The target is a universal stress protein from a Peptococcaceae bacterium.

Target sequence: MFHKILVATDGSENALRAARFALELWRLQPEAKVALIHVYSVTPYTSVPPEAPFLPSLEKFIEEKSRQILDNTAKILQEAGVKVETITAEGEPGRVICDYAKKHGYDHIVIGARGSGLAELLFGSVAEKVVHLASCPVAVVK

Starting binder sequence: MKDIKVVEIKLSDLRKYLEENDDDDNPVVVVIKPSDKNFEEIIRIYKEAMKKLGIKRLVVLEED

Structure prediction before any mutation:
């Protein structure tokens, strides 16, 4: 049924619950491939060059944080025996997630209902955008 | 017996539904194209996964 499952994570508890849901889907169809994607935003220094020395250290910080987020989420799947592919990408999360899924033939998207910085929102802007843009089934886990 | 409540709503009603039904349940939202022959099988598999996680509410989105 599911051939390729794309799980989006920003490291939040909702994203971890989404990964656990994806794990249960995989257990029902263990031939499915599972990938984990984290999308980070562009650096705030996009238009002004006078502080060039700050760009490398900010970029390294974003890269390290992205790797930590992916590693923490992937652990849930890896400890259960899933061979999970991890992907980082830059851009607007909802668009990037949907474009990546379409480009690489993912037939299922799993995402958390809210992000890490939106504790009072019922449904995050990323999840809402993915639901509107996706061309495949989307599971939003709350 | 473990009952999974399935609610079918239009995509345009999702935000209102979530605002009116924000409780301790952990809903799973599925976006399925109406012409997808596999829709019923997808729902069945989702319910099995939800049972293992103790998730009791499934919201199915319909395109208008």
């Amino acid at each position: 049924m599911f051939h390729k499952i794309l799980v989006a994570t920003d490291g939040s508890e909702n994203a971890l619950r989404a990964a656990r849901f994806a794990l249960e889907l995989w257990r029902l169809q263990p031939e499915a491939k599972v990938a984990l994607i984290h999308v980070y935003s562009v650096t705030p220094y996009t238009s002004v060059p006078p502080e060039a020395p700050f760009l490398p250290s900010l970029e390294k910080f974003i890269e390290e944080k992205s790797r930590q987020i992916l590693d923490n989420t992937a652990k849930i799947l890896q400890e259960a025996g899933v061979k999970v592919e991890t992907i980082t990408a830059e851009g607007e999360p909802g668009r990037v997630i949907c474009d990546y899924a379409k480009k690489h033939g993912y037939d299922h998207i799993v995402i958390g209902a809210r992000g890490s910085g939106l504790a009072e929102l019922l449904f995050g802007s990323v999840a809402e955008k993915v639901v509107h843009l996706a061309s495949c089934p989307v599971a939003v886990v709350k | 017996m473990k009952d999974i409540k399935v609610v079918e709503i239009k995509l345009s009603d999702l935000r209102k539904y979530l605002e009116e039904n924000d409780d301790d349940d952990n809903p799973v939202v599925v976006v399925i194209k109406p012409s997808d022959k596999n829709f019923e099988e997808i729902i069945r598999i989702y319910k099995e996964a939800m049972k293992k996680l103790g998730i009791k509410r499934l919201v199915v989105l319909e395109e208008d």

All structures and outcomes described here are computed predictions, untested by experiment.

The first candidate changes the starting binder by I45T and E48D, and predicted affinity stays about level. Both positions lie in the binder's second helix and keep their contacts despite being smaller: T45 with target F2 and L28, D48 with target L28. The starting binder remains the working design.

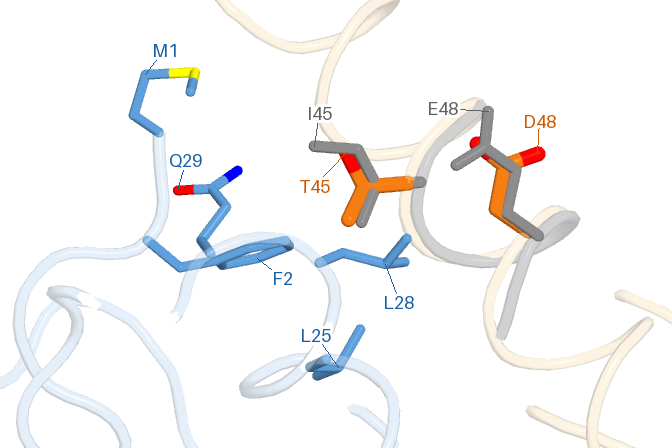
I45T and E48D near target F2 and L28, with old side chains gray, new ones orange and target residues blue. These views use one predicted model apiece and draw its polar contacts as dashes; the text goes by what most predictions agree on, which may be fewer bonds.

Together, L11I, E48F and L53Y are predicted to impair binding severely and are dropped. In the first helix, I11 keeps target H132 but loses V131. F48 still meets target L28, and Y53 still meets target F21 and E24. These modest differences do not explain so large a loss.

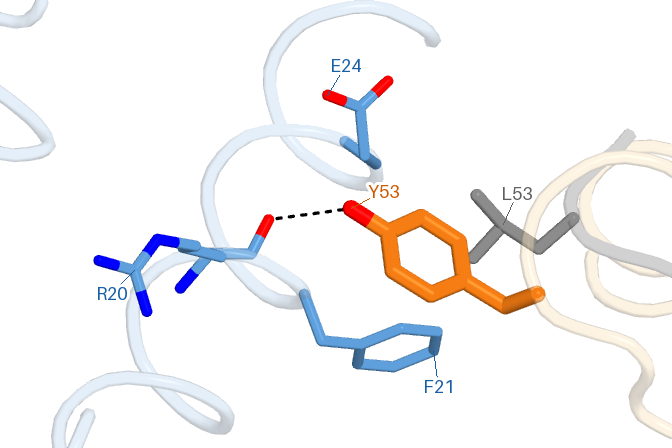
L53Y beside target R20, F21 and E24, with the old binder overlaid on the new pose.

With P27L, E48P and A49V, predicted affinity hardly moves, so none is kept. Replacing proline in the binder's second strand frees a backbone NH, and L27 forms a backbone hydrogen bond with target K142. V49 extends its contacts to target L25 and L28, while P48 only grazes L28.

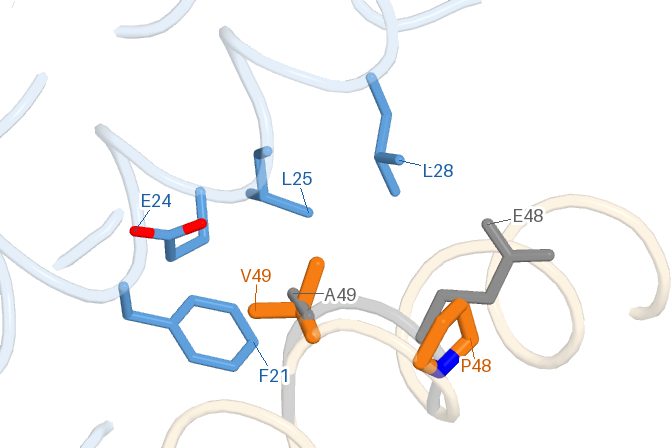
A49V and E48P beside target F21, E24, L25 and L28.

R15P, P27M and N38Y are expected neither to help nor to hurt, and are set aside. M27 makes the same backbone bond to target K142, and the loop residue Y38 reaches target M1. Losing the salt bridges from binder R15 to target E128 and binder D22 to target K142 may offset those gains.

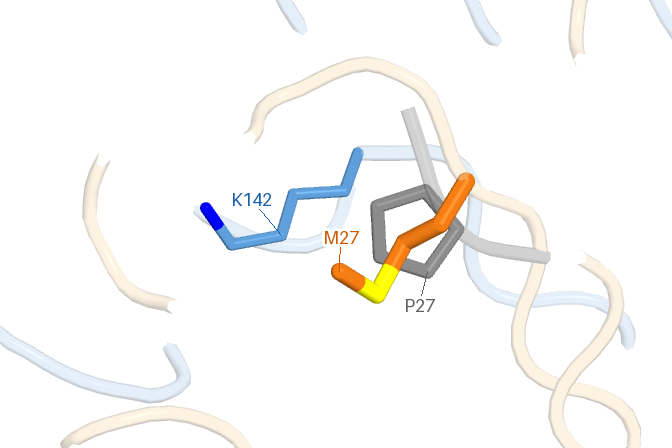
P27M next to target K142.

A candidate with L11V, L18I and V30L also leaves predicted binding much the same and is not retained. V11 loosens against target V131 and H132, I18 keeps target L122 and F123, and L30 only brushes target H108, P137 and V138.

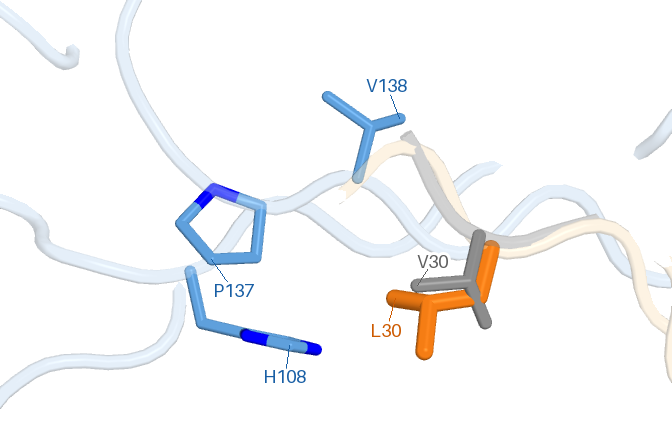
V30L near target H108, P137 and V138.

Combining P27M, V30L and N38Y is predicted to improve binding, and this becomes the working design. M27 lies against target K142 and bonds to its backbone, Y38 meets target M1, and L30 lightly touches target P137 and V138. Each change has already appeared in a neutral candidate, so the benefit may depend on the combination, or on keeping binder R15.

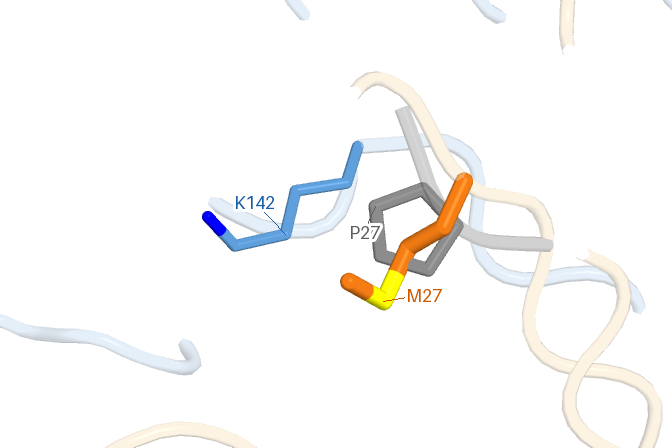
P27M alongside target K142.

D22I with A49T has little effect on predicted affinity, and the working design stands. I22 settles more firmly on target L122 than the aspartate does, and T49 adds target L25 to F21 and E24. The extra contact brings no evident benefit.

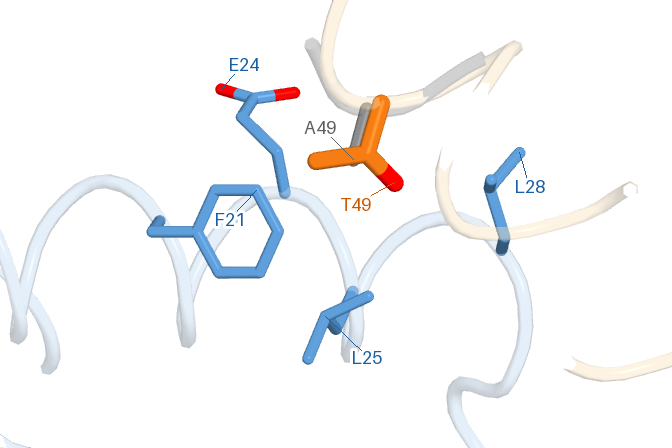
A49T among target F21, E24, L25 and L28.

Predicted binding is likewise about unchanged by D22K, E48N and A49K, which are not kept. K22 shifts from the edge of target L122 to the edge of K142, N48 lets go of target L28, and K49 trades target F21 and E24 for L28. The contact from binder position 48 appears dispensable.

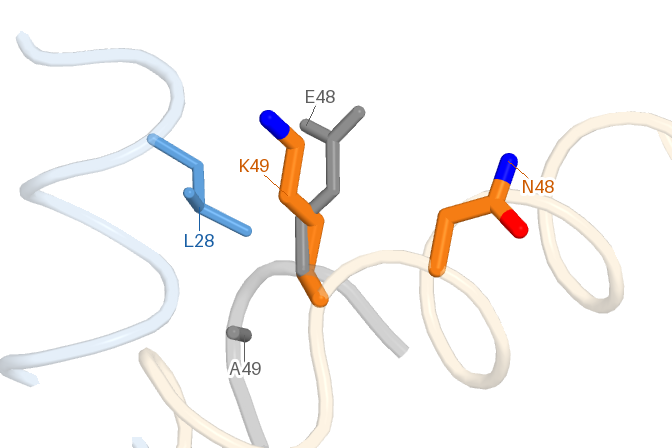
A49K and E48N near target L28, with the old binder overlaid on the new pose.

The pair D36H and I42L is predicted to stabilize the complex and joins the working design. H36, in a binder loop, rests against target P137, which the aspartate only skims. In the second helix, I42 meets just target H108, whereas L42 also reaches M1, F2 and P137. Better coverage of this largely nonpolar patch is a plausible cause, though the two changes cannot be separated.

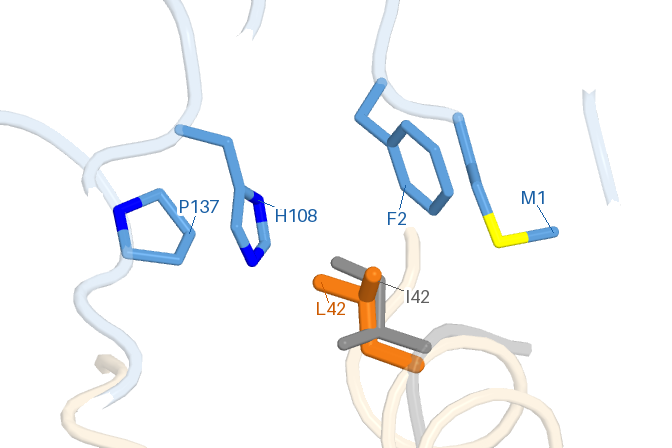
I42L among target M1, F2, H108 and P137.

Predicted affinity falls with D23N, D25E and A49L, and the candidate is discarded. N23 gains a hydrogen bond involving the backbone at target K142, while E25 stays marginal. L49 spreads onto target L25 and L28, but binder Y46 loses L25 and binder I45 loses target F2. Leucine may crowd its neighbors in a way that the valine, threonine and flexible lysine tried here do not.

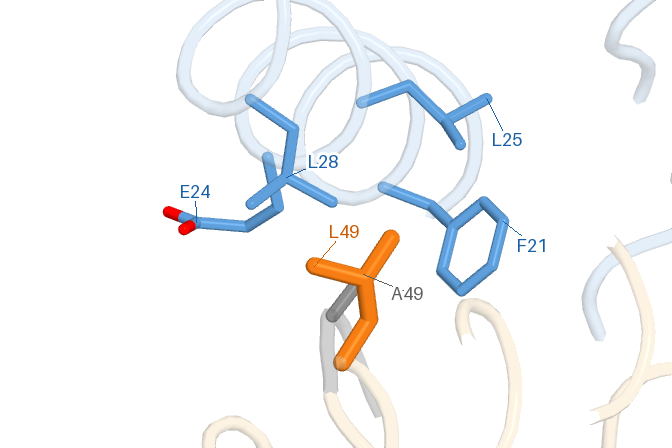
A49L against target F21, E24, L25 and L28.

L11V, D23N and L61G are expected to enhance affinity, and all are carried forward. V11 has only light contact with target V131 and H132, N23 has no lasting contact, and G61, in the third strand, gives up a faint touch on V131. Binder V29 shifts from target F123 to V140. Smaller side chains might let the strand seat differently, but the contacts offer no clear explanation.

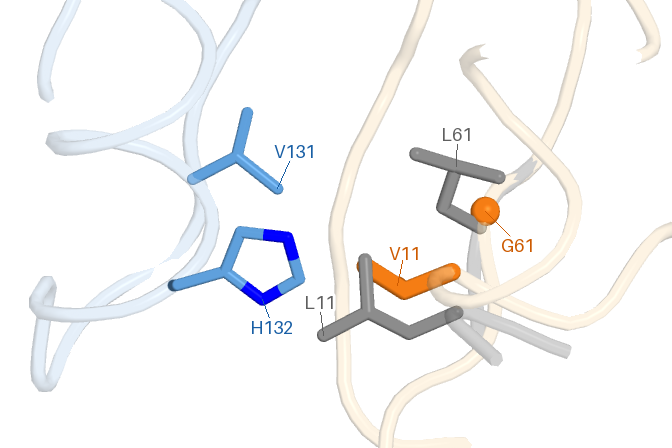
L11V and L61G near target V131 and H132.

R15V, M50E and L53K are predicted to destabilize the complex sharply and are rejected. V15 rests on target F123, but E50 loses the methionine's light contact with target F21, and K53 leaves F21 while keeping E24. Putting two charged residues where nonpolar ones border an aromatic ring is a likely cost.

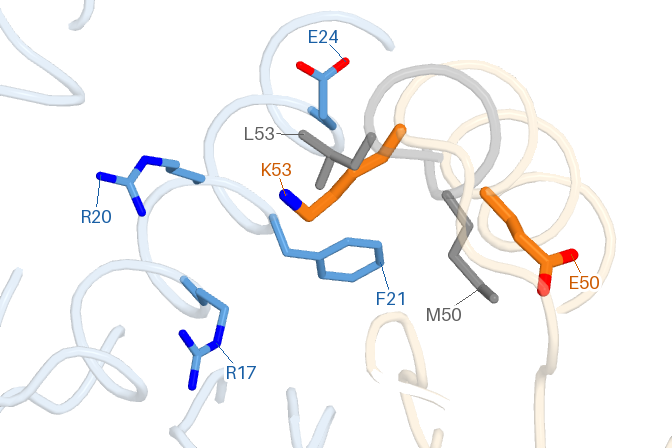
L53K and M50E near target R17, R20, F21 and E24.

The changes V11L, E41Y and L53H are expected to hurt, so the working design holds. L11 touches target V131 and H132 as lightly as valine does, and Y41 keeps target M1 while adding a hydrogen bond to target Q29. H53 retains target F21 but exchanges E24 for R20. Every replacement of L53 so far accompanies a predicted loss, suggesting that leucine fits best, although none is tested alone.

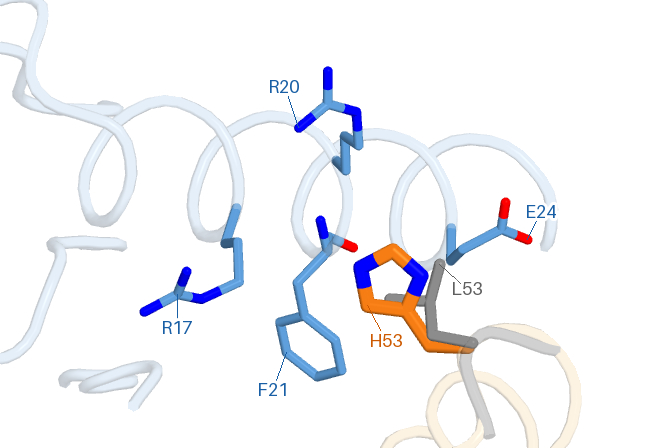
L53H beside target R17, R20, F21 and E24.

Predicted affinity drops steeply with D25G and Y46R, and neither is adopted. G25 gives up only a faint contact with target K142. R46 preserves the tyrosine's hydrogen bond to target H108 and touches F2, but no longer nestles against target F21, L25, H108 and A139. The hydrogen bond probably cannot substitute for a ring filling this mostly hydrophobic pocket.

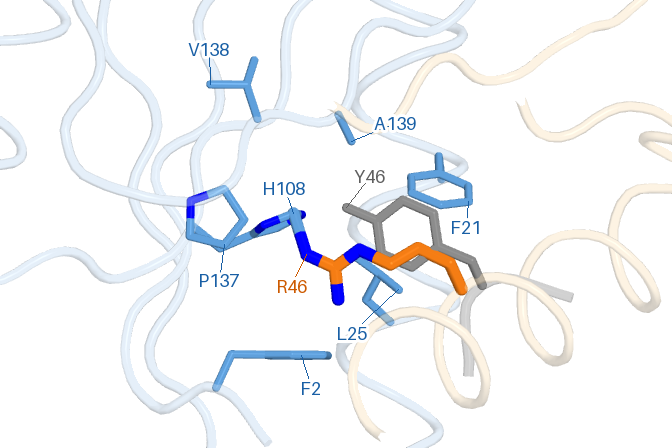
Y46R with target F21, L25, H108, A139 and nearby residues.

E41D and E48Y make no appreciable difference to predicted binding and are left out. D41 keeps target M1, and Y48 sits more closely on target L28 than the glutamate does. An aromatic residue is thus tolerated at 48, which weakens the case for blaming E48F for the earlier loss.

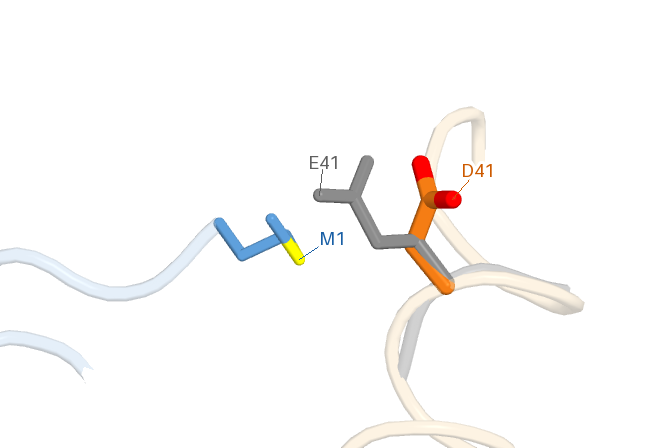
E41D next to target M1.

L14F, M27Y and Y46K are expected to reduce affinity and are not taken up. F14 moves from target F123 to A127, E128, V131 and V140, while binder V29 loses V140. Y27 keeps the backbone bond to target K142. K46 retains target F21, L25 and the H108 hydrogen bond but loses A139. As with arginine, a charged chain may be a poor stand-in for the ring, though F14 could also contribute.

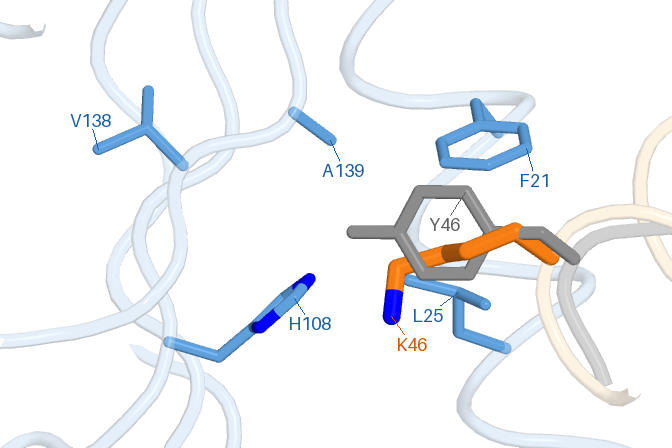
Y46K among target F21, L25, H108, V138 and A139.

The best design overall carries L11V, D23N, P27M, V30L, D36H, N38Y, I42L and L61G. It is predicted to bind far better than the starting binder, and its interface is modelled with confidence.

Final binder sequence: MKDIKVVEIKVSDLRKYLEENDNDDNMVVLVIKPSHKYFEELIRIYKEAMKKLGIKRLVVGEED

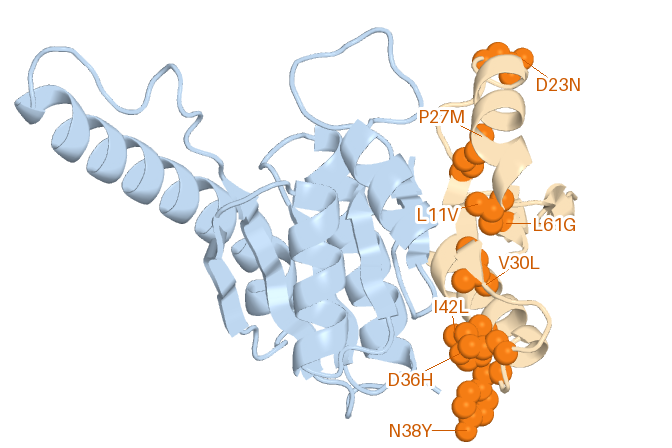
The final complex, with the target pale blue, the binder pale orange and side chains that differ from the start as orange spheres.

The predictions favor a binder that pairs a strand with the target's last strand and covers the neighboring nonpolar surface with a helix. Binder M27, V29 and V31 form backbone hydrogen bonds with target K142, V140 and V138, so position 27 is better without proline. On the helix, the favored residues are tyrosine at 46 for the pocket of target F21, L25, H108 and A139, leucine at 53 against target F21 and E24, and leucine at 42 by target M1, F2 and H108. Around this core, binder H36 and Y38 cover target P137 and M1, while L14 and L18 supply aliphatic contact with target F123.

Binder positions 22 and 48 tolerate varied side chains, and enlarging A49 brings no predicted gain. Although no change is tested alone, the predictions argue against charged residues at 46, 50 and 53, rings at 53 and leucine at 49.